An antibody Fv against DnaJ homolog subfamily B member 9, round by round

The target is DnaJ homolog subfamily B member 9 from the nematode Steinernema, and the sequence shown may be only one domain of it. J-domain proteins are best known as co-chaperones that stimulate Hsp70.

Target sequence: MFPNRLCPKNFYDLLGIRQNATNAELREAYNSLTRNYHPFTATREEVDKHERIHAAYDVLRDSSRRQRYDQILARNAGIPSTKPTFWEQPIM

The binder is an antibody Fv, a heavy and a light variable domain. Starting design: VH: EVKLVESGGGLVQPGGSLKLSCAASGITFGDYIMSWVRQTPEKRLEWVAYISPRGYLIYYPDTVKGRFTISRDNAKNSLYLQMSSLRSEDTAMYYCARTDNTDDTPHPMDVWGAGTTVTVSS VL: DIQMTQSPSSLSASLGGKVTITCKASQDISKYLAWYQHKPGKGPRLLIQYTSKLQPDIPSRFTGSGSGRDYSFSISNLEPEDIAIYYCLQYDSSLTFGGGTQLEIK

Every structure and every outcome below is computed by a model, not measured. Binder residues carry the prefix H: (heavy chain) or L: (light chain), target residues carry none, and numbering runs sequentially along each chain.

The starting design sits on a target helix and the loop before it. From the heavy chain's second loop, CDR-H2, residues H:S52 to H:L57 lie along the helix, mostly around E51 and H54. H:W47, H:Y50 and H:Y59 cover P39 and F40 in the loop. H:P106 in CDR-H3 and L:Y32 in CDR-L1 rest on T41, while L:S94 and L:L95 in CDR-L3 rest on F40. In each round, substitutions are made in the best design so far, called the parent, and the result is compared with it.

Round 1. The substitutions are H:Y56H in CDR-H2 and H:P106V in CDR-H3. In the parent, H:Y56 packs against E51, H54, A55 and I91, and its backbone hydrogen-bonds to E51 and H54. H:P106 packs on T41. In the double variant, the predicted bond with the target is weaker than in the parent, which stays in place. The model does not settle on a placement for either new side chain, so no new contacts can be read. Histidine is smaller and more polar than tyrosine and probably covers less of the helix, but the pair leaves the blame unassigned.

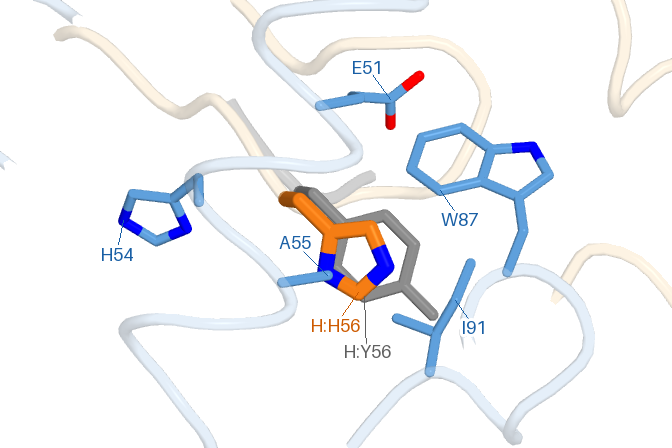
H:Y56H, with the old side chain in gray, the new one in orange and target residues E51, H54, A55, W87 and I91 in blue. The close-ups each come from a single predicted structure, whose polar contacts are dashed; the discussion ignores those that don't recur across predictions.

Round 2. The substitutions are H:I33L in CDR-H1 and L:D92T in CDR-L3. In the parent, H:I33 just grazes V47 and L:D92 has only a marginal touch on T41. Together, H:I33L and L:D92T are predicted to leave an equally good binder, so the parent is kept. H:L33 now packs on V47, L:T92 lightly meets F40 and T41, and the side chain of H:N101 gains a hydrogen bond to the backbone of A42. These additions bring no predicted benefit, and the contacts do not say why.

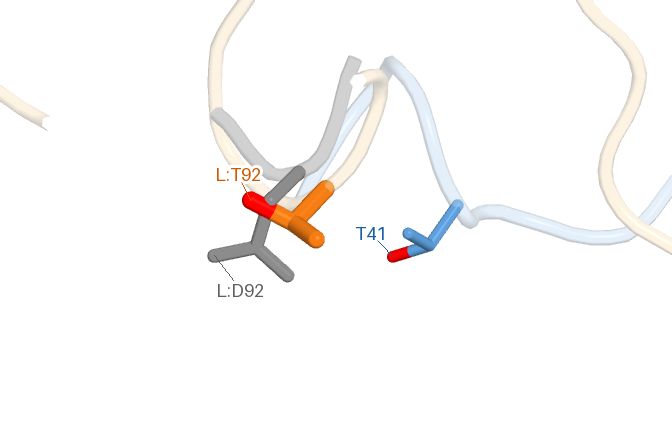
L:D92T beside target residue T41.

Round 3. The substitutions are H:N101D and H:P106S, both in CDR-H3. In the parent, H:N101 lies at the edge of A42, T43, R44 and V47 with only slight contact, and H:P106 packs on T41. Checked in silico, the pair looks like a severe binder downgrade, and the parent carries on unchanged. Neither new residue receives a reliable placement, so the contacts cannot explain the drop or show which substitution causes it.

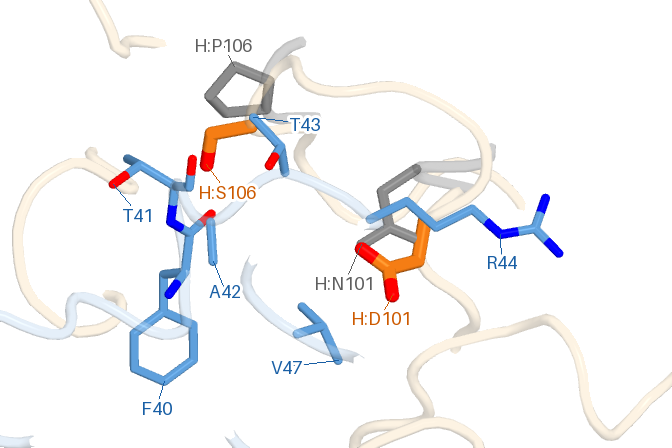
H:N101D and H:P106S laid onto the parent's pose, near target residues F40, T41, A42, T43, R44 and V47.

Round 4. The substitutions are H:Y50M and H:L57P, both in CDR-H2. In the parent, H:Y50 packs on P39 and F40, and its side chain hydrogen-bonds to the backbone of P39. H:L57 packs on Y37, H50, E51 and H54. The double variant is expected to show far weaker binding than the parent, which is retained. The modelled positions of the new side chains are too uncertain to interpret. One likely factor is that methionine lacks the hydroxyl with which tyrosine can hydrogen-bond, though the share owed to proline is unknown.

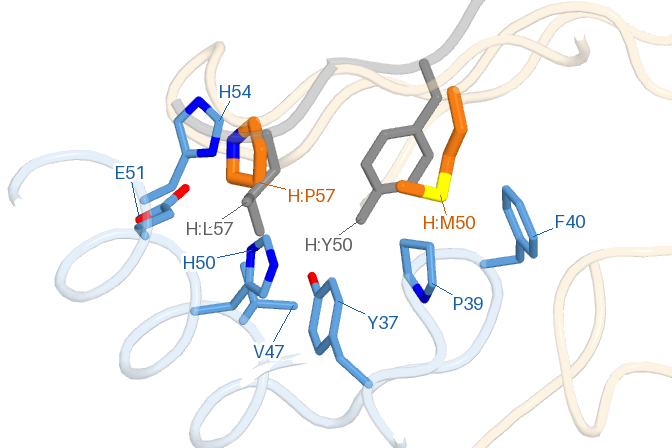
H:Y50M and H:L57P near target residues Y37, P39, F40, V47, H50, E51 and H54.

Round 5. The single substitution is H:R54H in CDR-H2. In the parent, H:R54 forms a salt bridge with D48, packs on E51 and hydrogen-bonds to E51 through its backbone. It also lies close to R52, which has the same charge. In the H:R54H variant, the predicted bond with the target is much stronger than in the parent, so this variant becomes the new parent. H:H54 keeps the backbone hydrogen bond, adds hydrogen bonds to E51 and W87, and packs on both. The side chain of H:N101 also bonds to the backbone of A42 and packs on R44, while H:Y56 loses I91. The gain probably reflects an aromatic ring suited to W87, enough to outweigh the lost salt bridge.

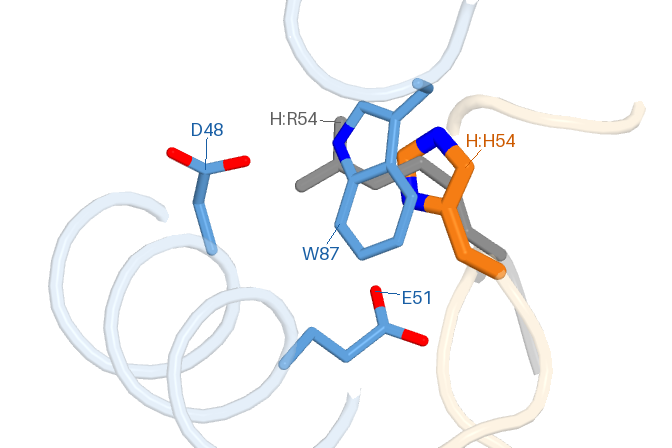
H:R54H near target residues D48, E51 and W87.

Round 6. The single substitution is H:Y56I in CDR-H2. In the current parent, H:Y56 packs on E51, H54, A55 and W87, with a backbone hydrogen bond to E51. By prediction, H:Y56I leaves a much weaker binder, and the parent stands. H:I56 packs only on E51 and H54. Its own backbone bond disappears, as do the bond from H:H54 to W87 and the backbone bond from H:G55 to E51. Isoleucine is smaller and has no aromatic ring, so it probably cannot cover the same surface.

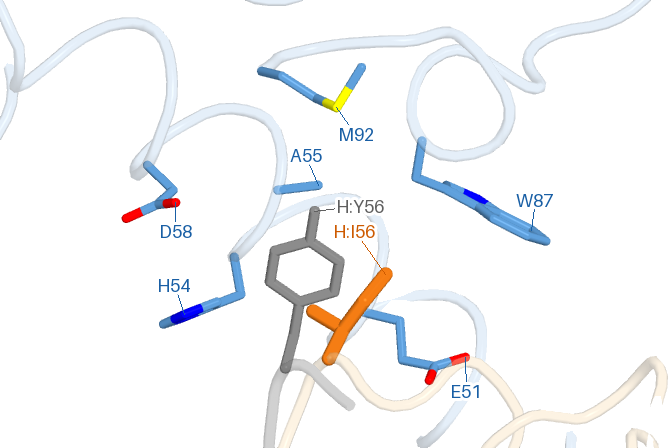
H:Y56I near target residues E51, H54, A55, D58, W87 and M92.

Round 7. The single substitution is H:G55L, again in CDR-H2. In the parent, H:G55 has no side chain to offer and meets the target through a backbone hydrogen bond to E51. Checked in silico, H:G55L looks like a heavy binder downgrade, and the parent is not replaced. The model finds no dependable placement for the leucine. The likely problem is size: a bulky side chain where the backbone itself meets the helix.

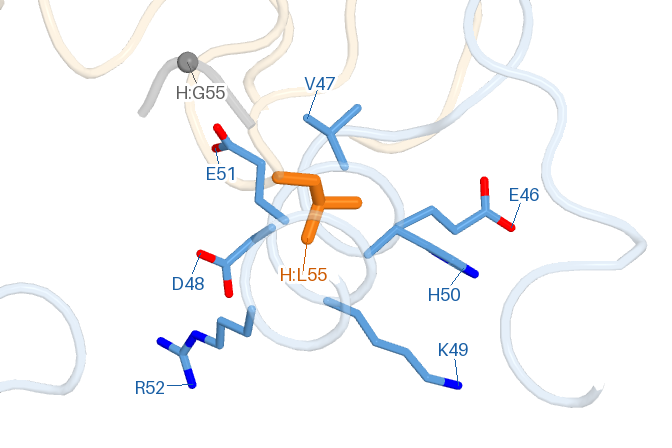
H:G55L laid onto the parent's pose, near target residues E46, V47, D48, K49, H50, E51 and R52.

Round 8. The substitutions are L:D92Y and L:S93R, neighbors in CDR-L3. In the parent, L:D92 makes slight contact with T41, and L:S93 has no lasting contact with the target. The double variant is predicted to show stronger binding than the parent, and it takes over that role. L:R93 packs on H38 and hydrogen-bonds to it, L:Y92 still only skims T41, and L:S94 no longer packs on F40. The longer, polar arginine probably helps by reaching H38, but the two substitutions are not tested apart.

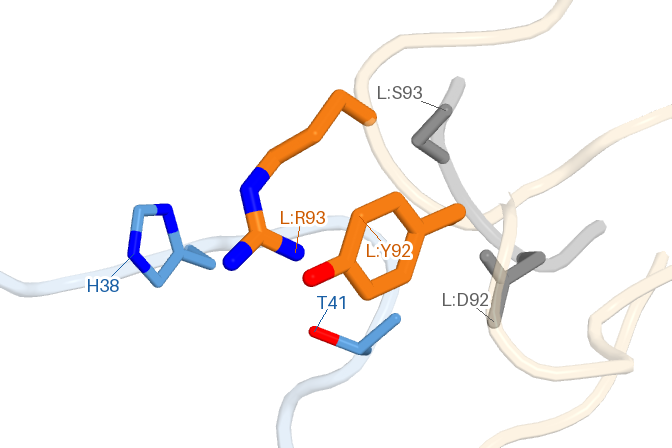
L:D92Y and L:S93R near target residues H38 and T41.

Round 9. The substitutions are H:N101S in CDR-H3 and L:R93S in CDR-L3. In the parent, the side chain of H:N101 hydrogen-bonds to the backbone of A42 and packs on R44, while L:R93 bonds to and packs on H38. In the double variant, the predicted bond with the target is weaker than in the parent, which remains the reference. H:S101 bonds to R44 through its backbone, L:S93 has no steady contact, and H:H54 loses its hydrogen bond to W87. Serine is shorter than either residue it replaces, which plausibly costs reach at both places.

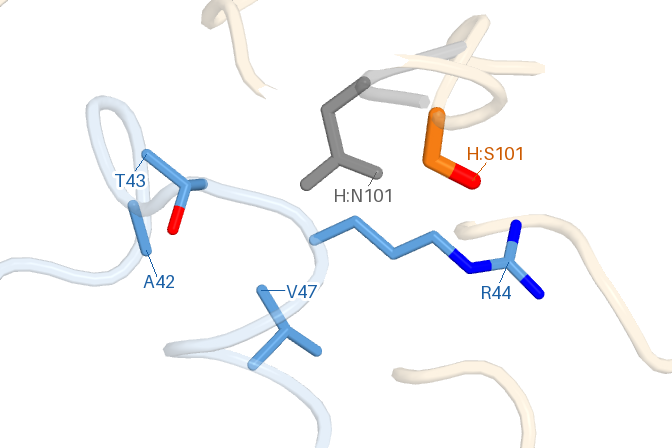
H:N101S near target residues A42, T43, R44 and V47.

Round 10. The substitutions are H:P108T in CDR-H3 and L:Y32F in CDR-L1. In the parent, H:P108 has no steady contact with the target, and L:Y32 packs on T41. Together, H:P108T and L:Y32F leave a stronger binder, the model predicts, and the design with both is the new parent. H:T108 still touches nothing steadily and L:F32 still packs on T41. The one addition is a backbone hydrogen bond from H:Y56 to H54. The contacts do not show which substitution matters.

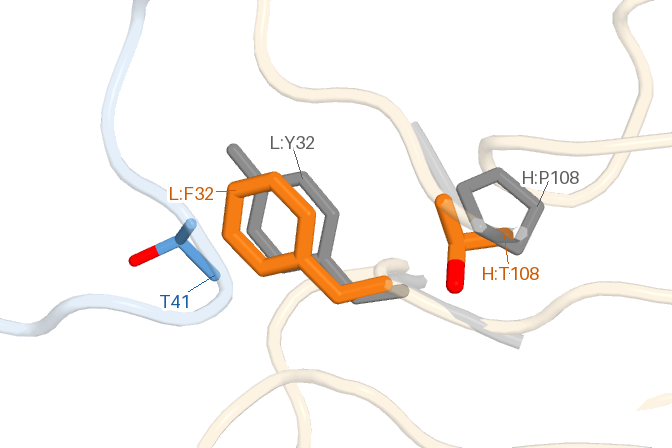
H:P108T and L:Y32F near target residue T41.

Round 11. The substitutions are L:F32Y in CDR-L1, which restores the starting residue, and L:L95P in CDR-L3. In the parent, L:F32 packs on T41 and L:L95 packs on F40. Checked in silico, the pair looks like a wash, so the parent does not change. L:Y32 packs on T41 and L:P95 on F40, just as their predecessors do. That unchanged packing fits the result, although two opposing effects could also cancel.

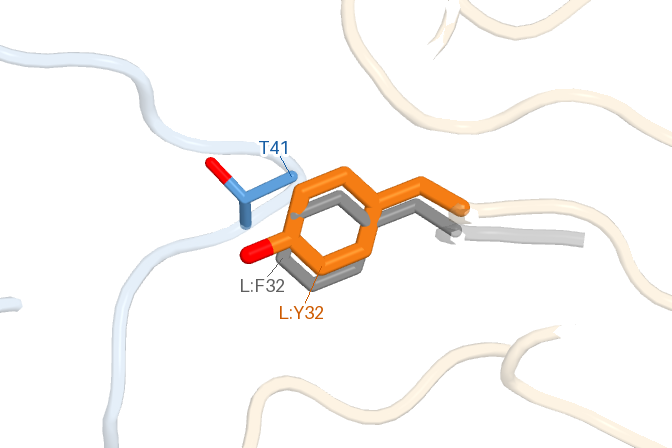
L:F32Y beside target residue T41.

Round 12. The substitutions are L:S94Y and L:L95P, side by side in CDR-L3. In the parent, L:S94 only brushes F40, while L:L95 packs on it. The double variant is expected to bind on par with the parent, which is kept. Both L:Y94 and L:P95 pack on F40. The added aromatic ring brings more contact but no predicted gain, and the contacts do not reveal why.

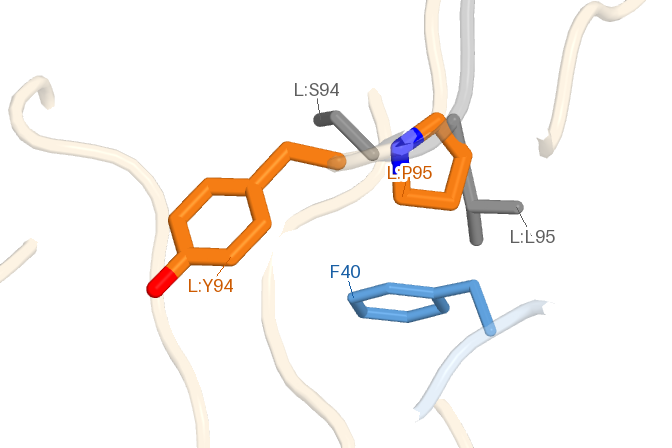
L:S94Y and L:L95P beside target residue F40.

Round 13. The substitutions are H:Y59S in CDR-H2 and H:N101H in CDR-H3. In the parent, H:Y59 packs on P39 and H:N101 packs on R44. In the double variant, the predicted bond with the target is far weaker than in the parent, which holds its place. H:S59 has no steady contact, while H:H101 packs on R44 and V47. H:I33 gains P39 and F40, and H:Y50 gains P39, but H:W47 loses F40, H:S52 stops packing on E51 and H:H54 loses its bond to W87. Small, polar serine probably cannot replace tyrosine's cover over P39, though the histidine may contribute.

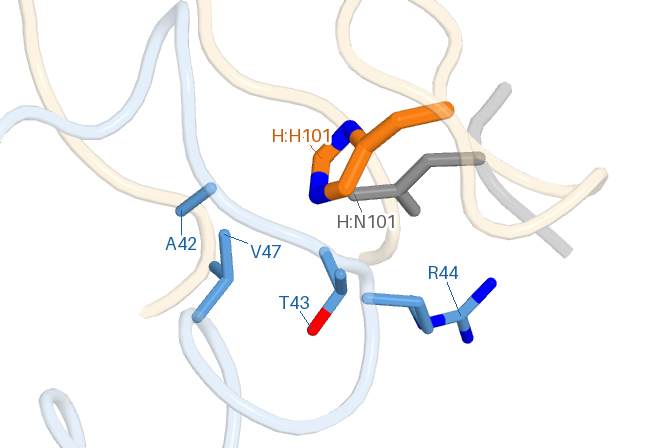
H:N101H near target residues A42, T43, R44 and V47.

Round 14. The substitutions are L:F32I in CDR-L1 and L:Y92F in CDR-L3. In the parent, L:F32 packs on T41, which L:Y92 touches only faintly. Together, L:F32I and L:Y92F are predicted to leave an equally good binder, and the parent is unchanged. Both new residues keep those contacts. Elsewhere, L:R93 loses H38 altogether, while H:Y50 packs on P39, H:P53 packs on V47 and H:N101 forms a backbone-to-backbone hydrogen bond with R44. These gains may offset the loss.

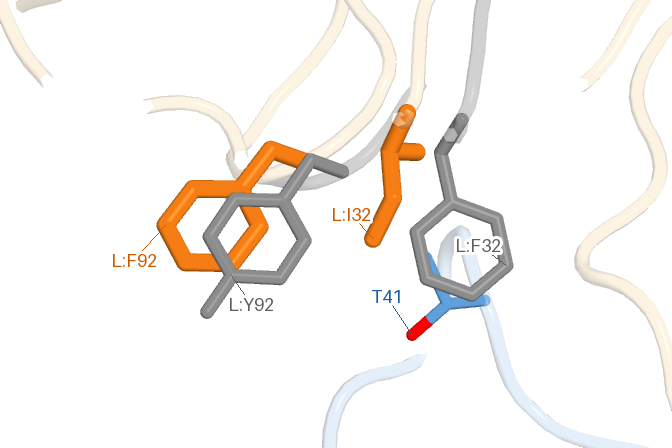
L:F32I and L:Y92F near target residue T41.

Round 15. The substitutions are L:F32L in CDR-L1 and L:S94R in CDR-L3. In the parent, L:F32 packs on T41 and L:S94 makes glancing contact with F40. Checked in silico, the pair looks like a binder downgrade, and the parent stays. L:L32 packs on T41, L:R94 packs on F40 and H:Y50 gains P39, but L:R93 again loses H38. That loss alone is a poor explanation, since round 14 shares it without a predicted penalty. Like charges on neighboring arginines may contribute.

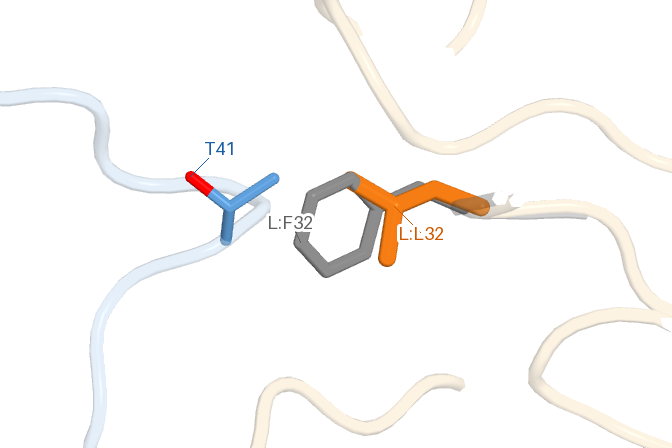
L:F32L beside target residue T41.

Round 16. The substitutions are H:T105I in CDR-H3 and L:S94T in CDR-L3. In the parent, H:T105 has a faint contact with T43, and L:S94 has one with F40. The double variant is expected to show binding on par with the parent, which is retained. H:I105 has no steady contact and L:T94 touches F40 as lightly as serine does. Little changes at either position, in keeping with the outcome.

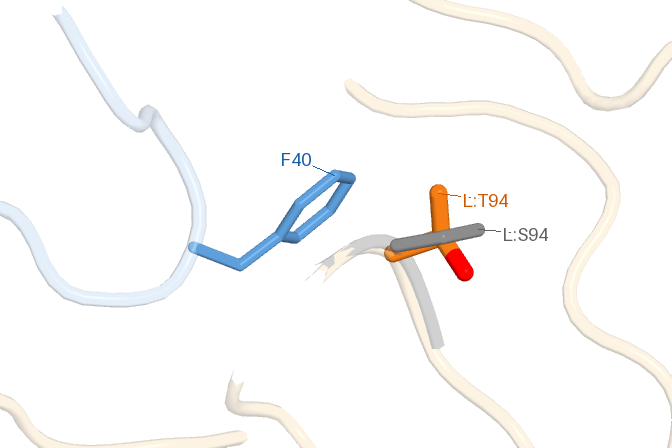
L:S94T beside target residue F40.

The overall best is therefore the parent set in round 10. It carries H:R54H, H:P108T, L:Y32F, L:D92Y and L:S93R, and it is predicted to bind far more strongly than the starting design. Final design: VH: EVKLVESGGGLVQPGGSLKLSCAASGITFGDYIMSWVRQTPEKRLEWVAYISPHGYLIYYPDTVKGRFTISRDNAKNSLYLQMSSLRSEDTAMYYCARTDNTDDTPHTMDVWGAGTTVTVSS VL: DIQMTQSPSSLSASLGGKVTITCKASQDISKFLAWYQHKPGKGPRLLIQYTSKLQPDIPSRFTGSGSGRDYSFSISNLEPEDIAIYYCLQYYRSLTFGGGTQLEIK

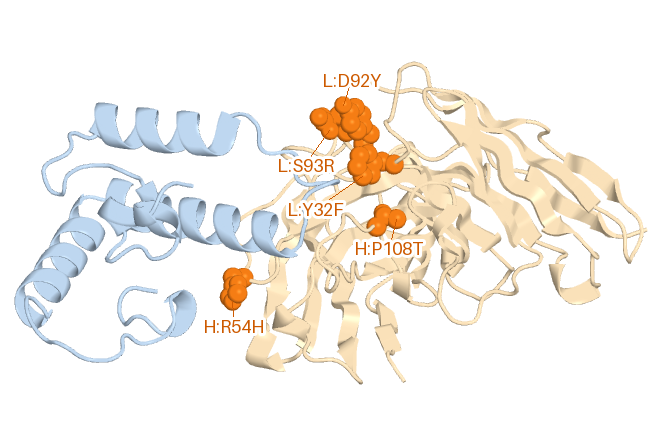
The whole final complex, with the target in pale blue, the binder in pale orange and the side chains that differ from the start as orange spheres.

What this target wants from a binder, as far as the predictions go, is a close-fitting CDR-H2 on the helix around E51 and H54. The clearest lessons come from the single substitutions there. Position H:54 favors histidine, which meets both E51 and W87, over arginine. Position H:56 favors a large aromatic tyrosine: isoleucine fares far worse alone, and histidine fares worse in a pair. Position H:55 favors glycine, and bulk is best avoided.

Around P39 and F40, the predictions favor keeping tyrosine at H:50 and H:59 and leucine at H:57, though each was changed only alongside another residue. In CDR-H3, all three replacements of H:N101 and both of H:P106 occur in losing pairs, so keeping asparagine and proline is the cautious choice. H:D104 stays close to the like-charged E45, a possible weak spot that no round tests.

The light chain is more tolerant. L:32 needs a nonpolar or aromatic side chain that can rest on T41, with no firm ranking among those tried. L:95 accepts leucine or proline against F40, and L:94 accepts serine, threonine or tyrosine, while arginine there appears only in a losing pair. Arginine at L:93 can reach H38 and is favored with some doubt, because one variant loses that contact at no predicted cost. More contact is not automatically better: the predictions favor side chains whose size and chemistry suit their place.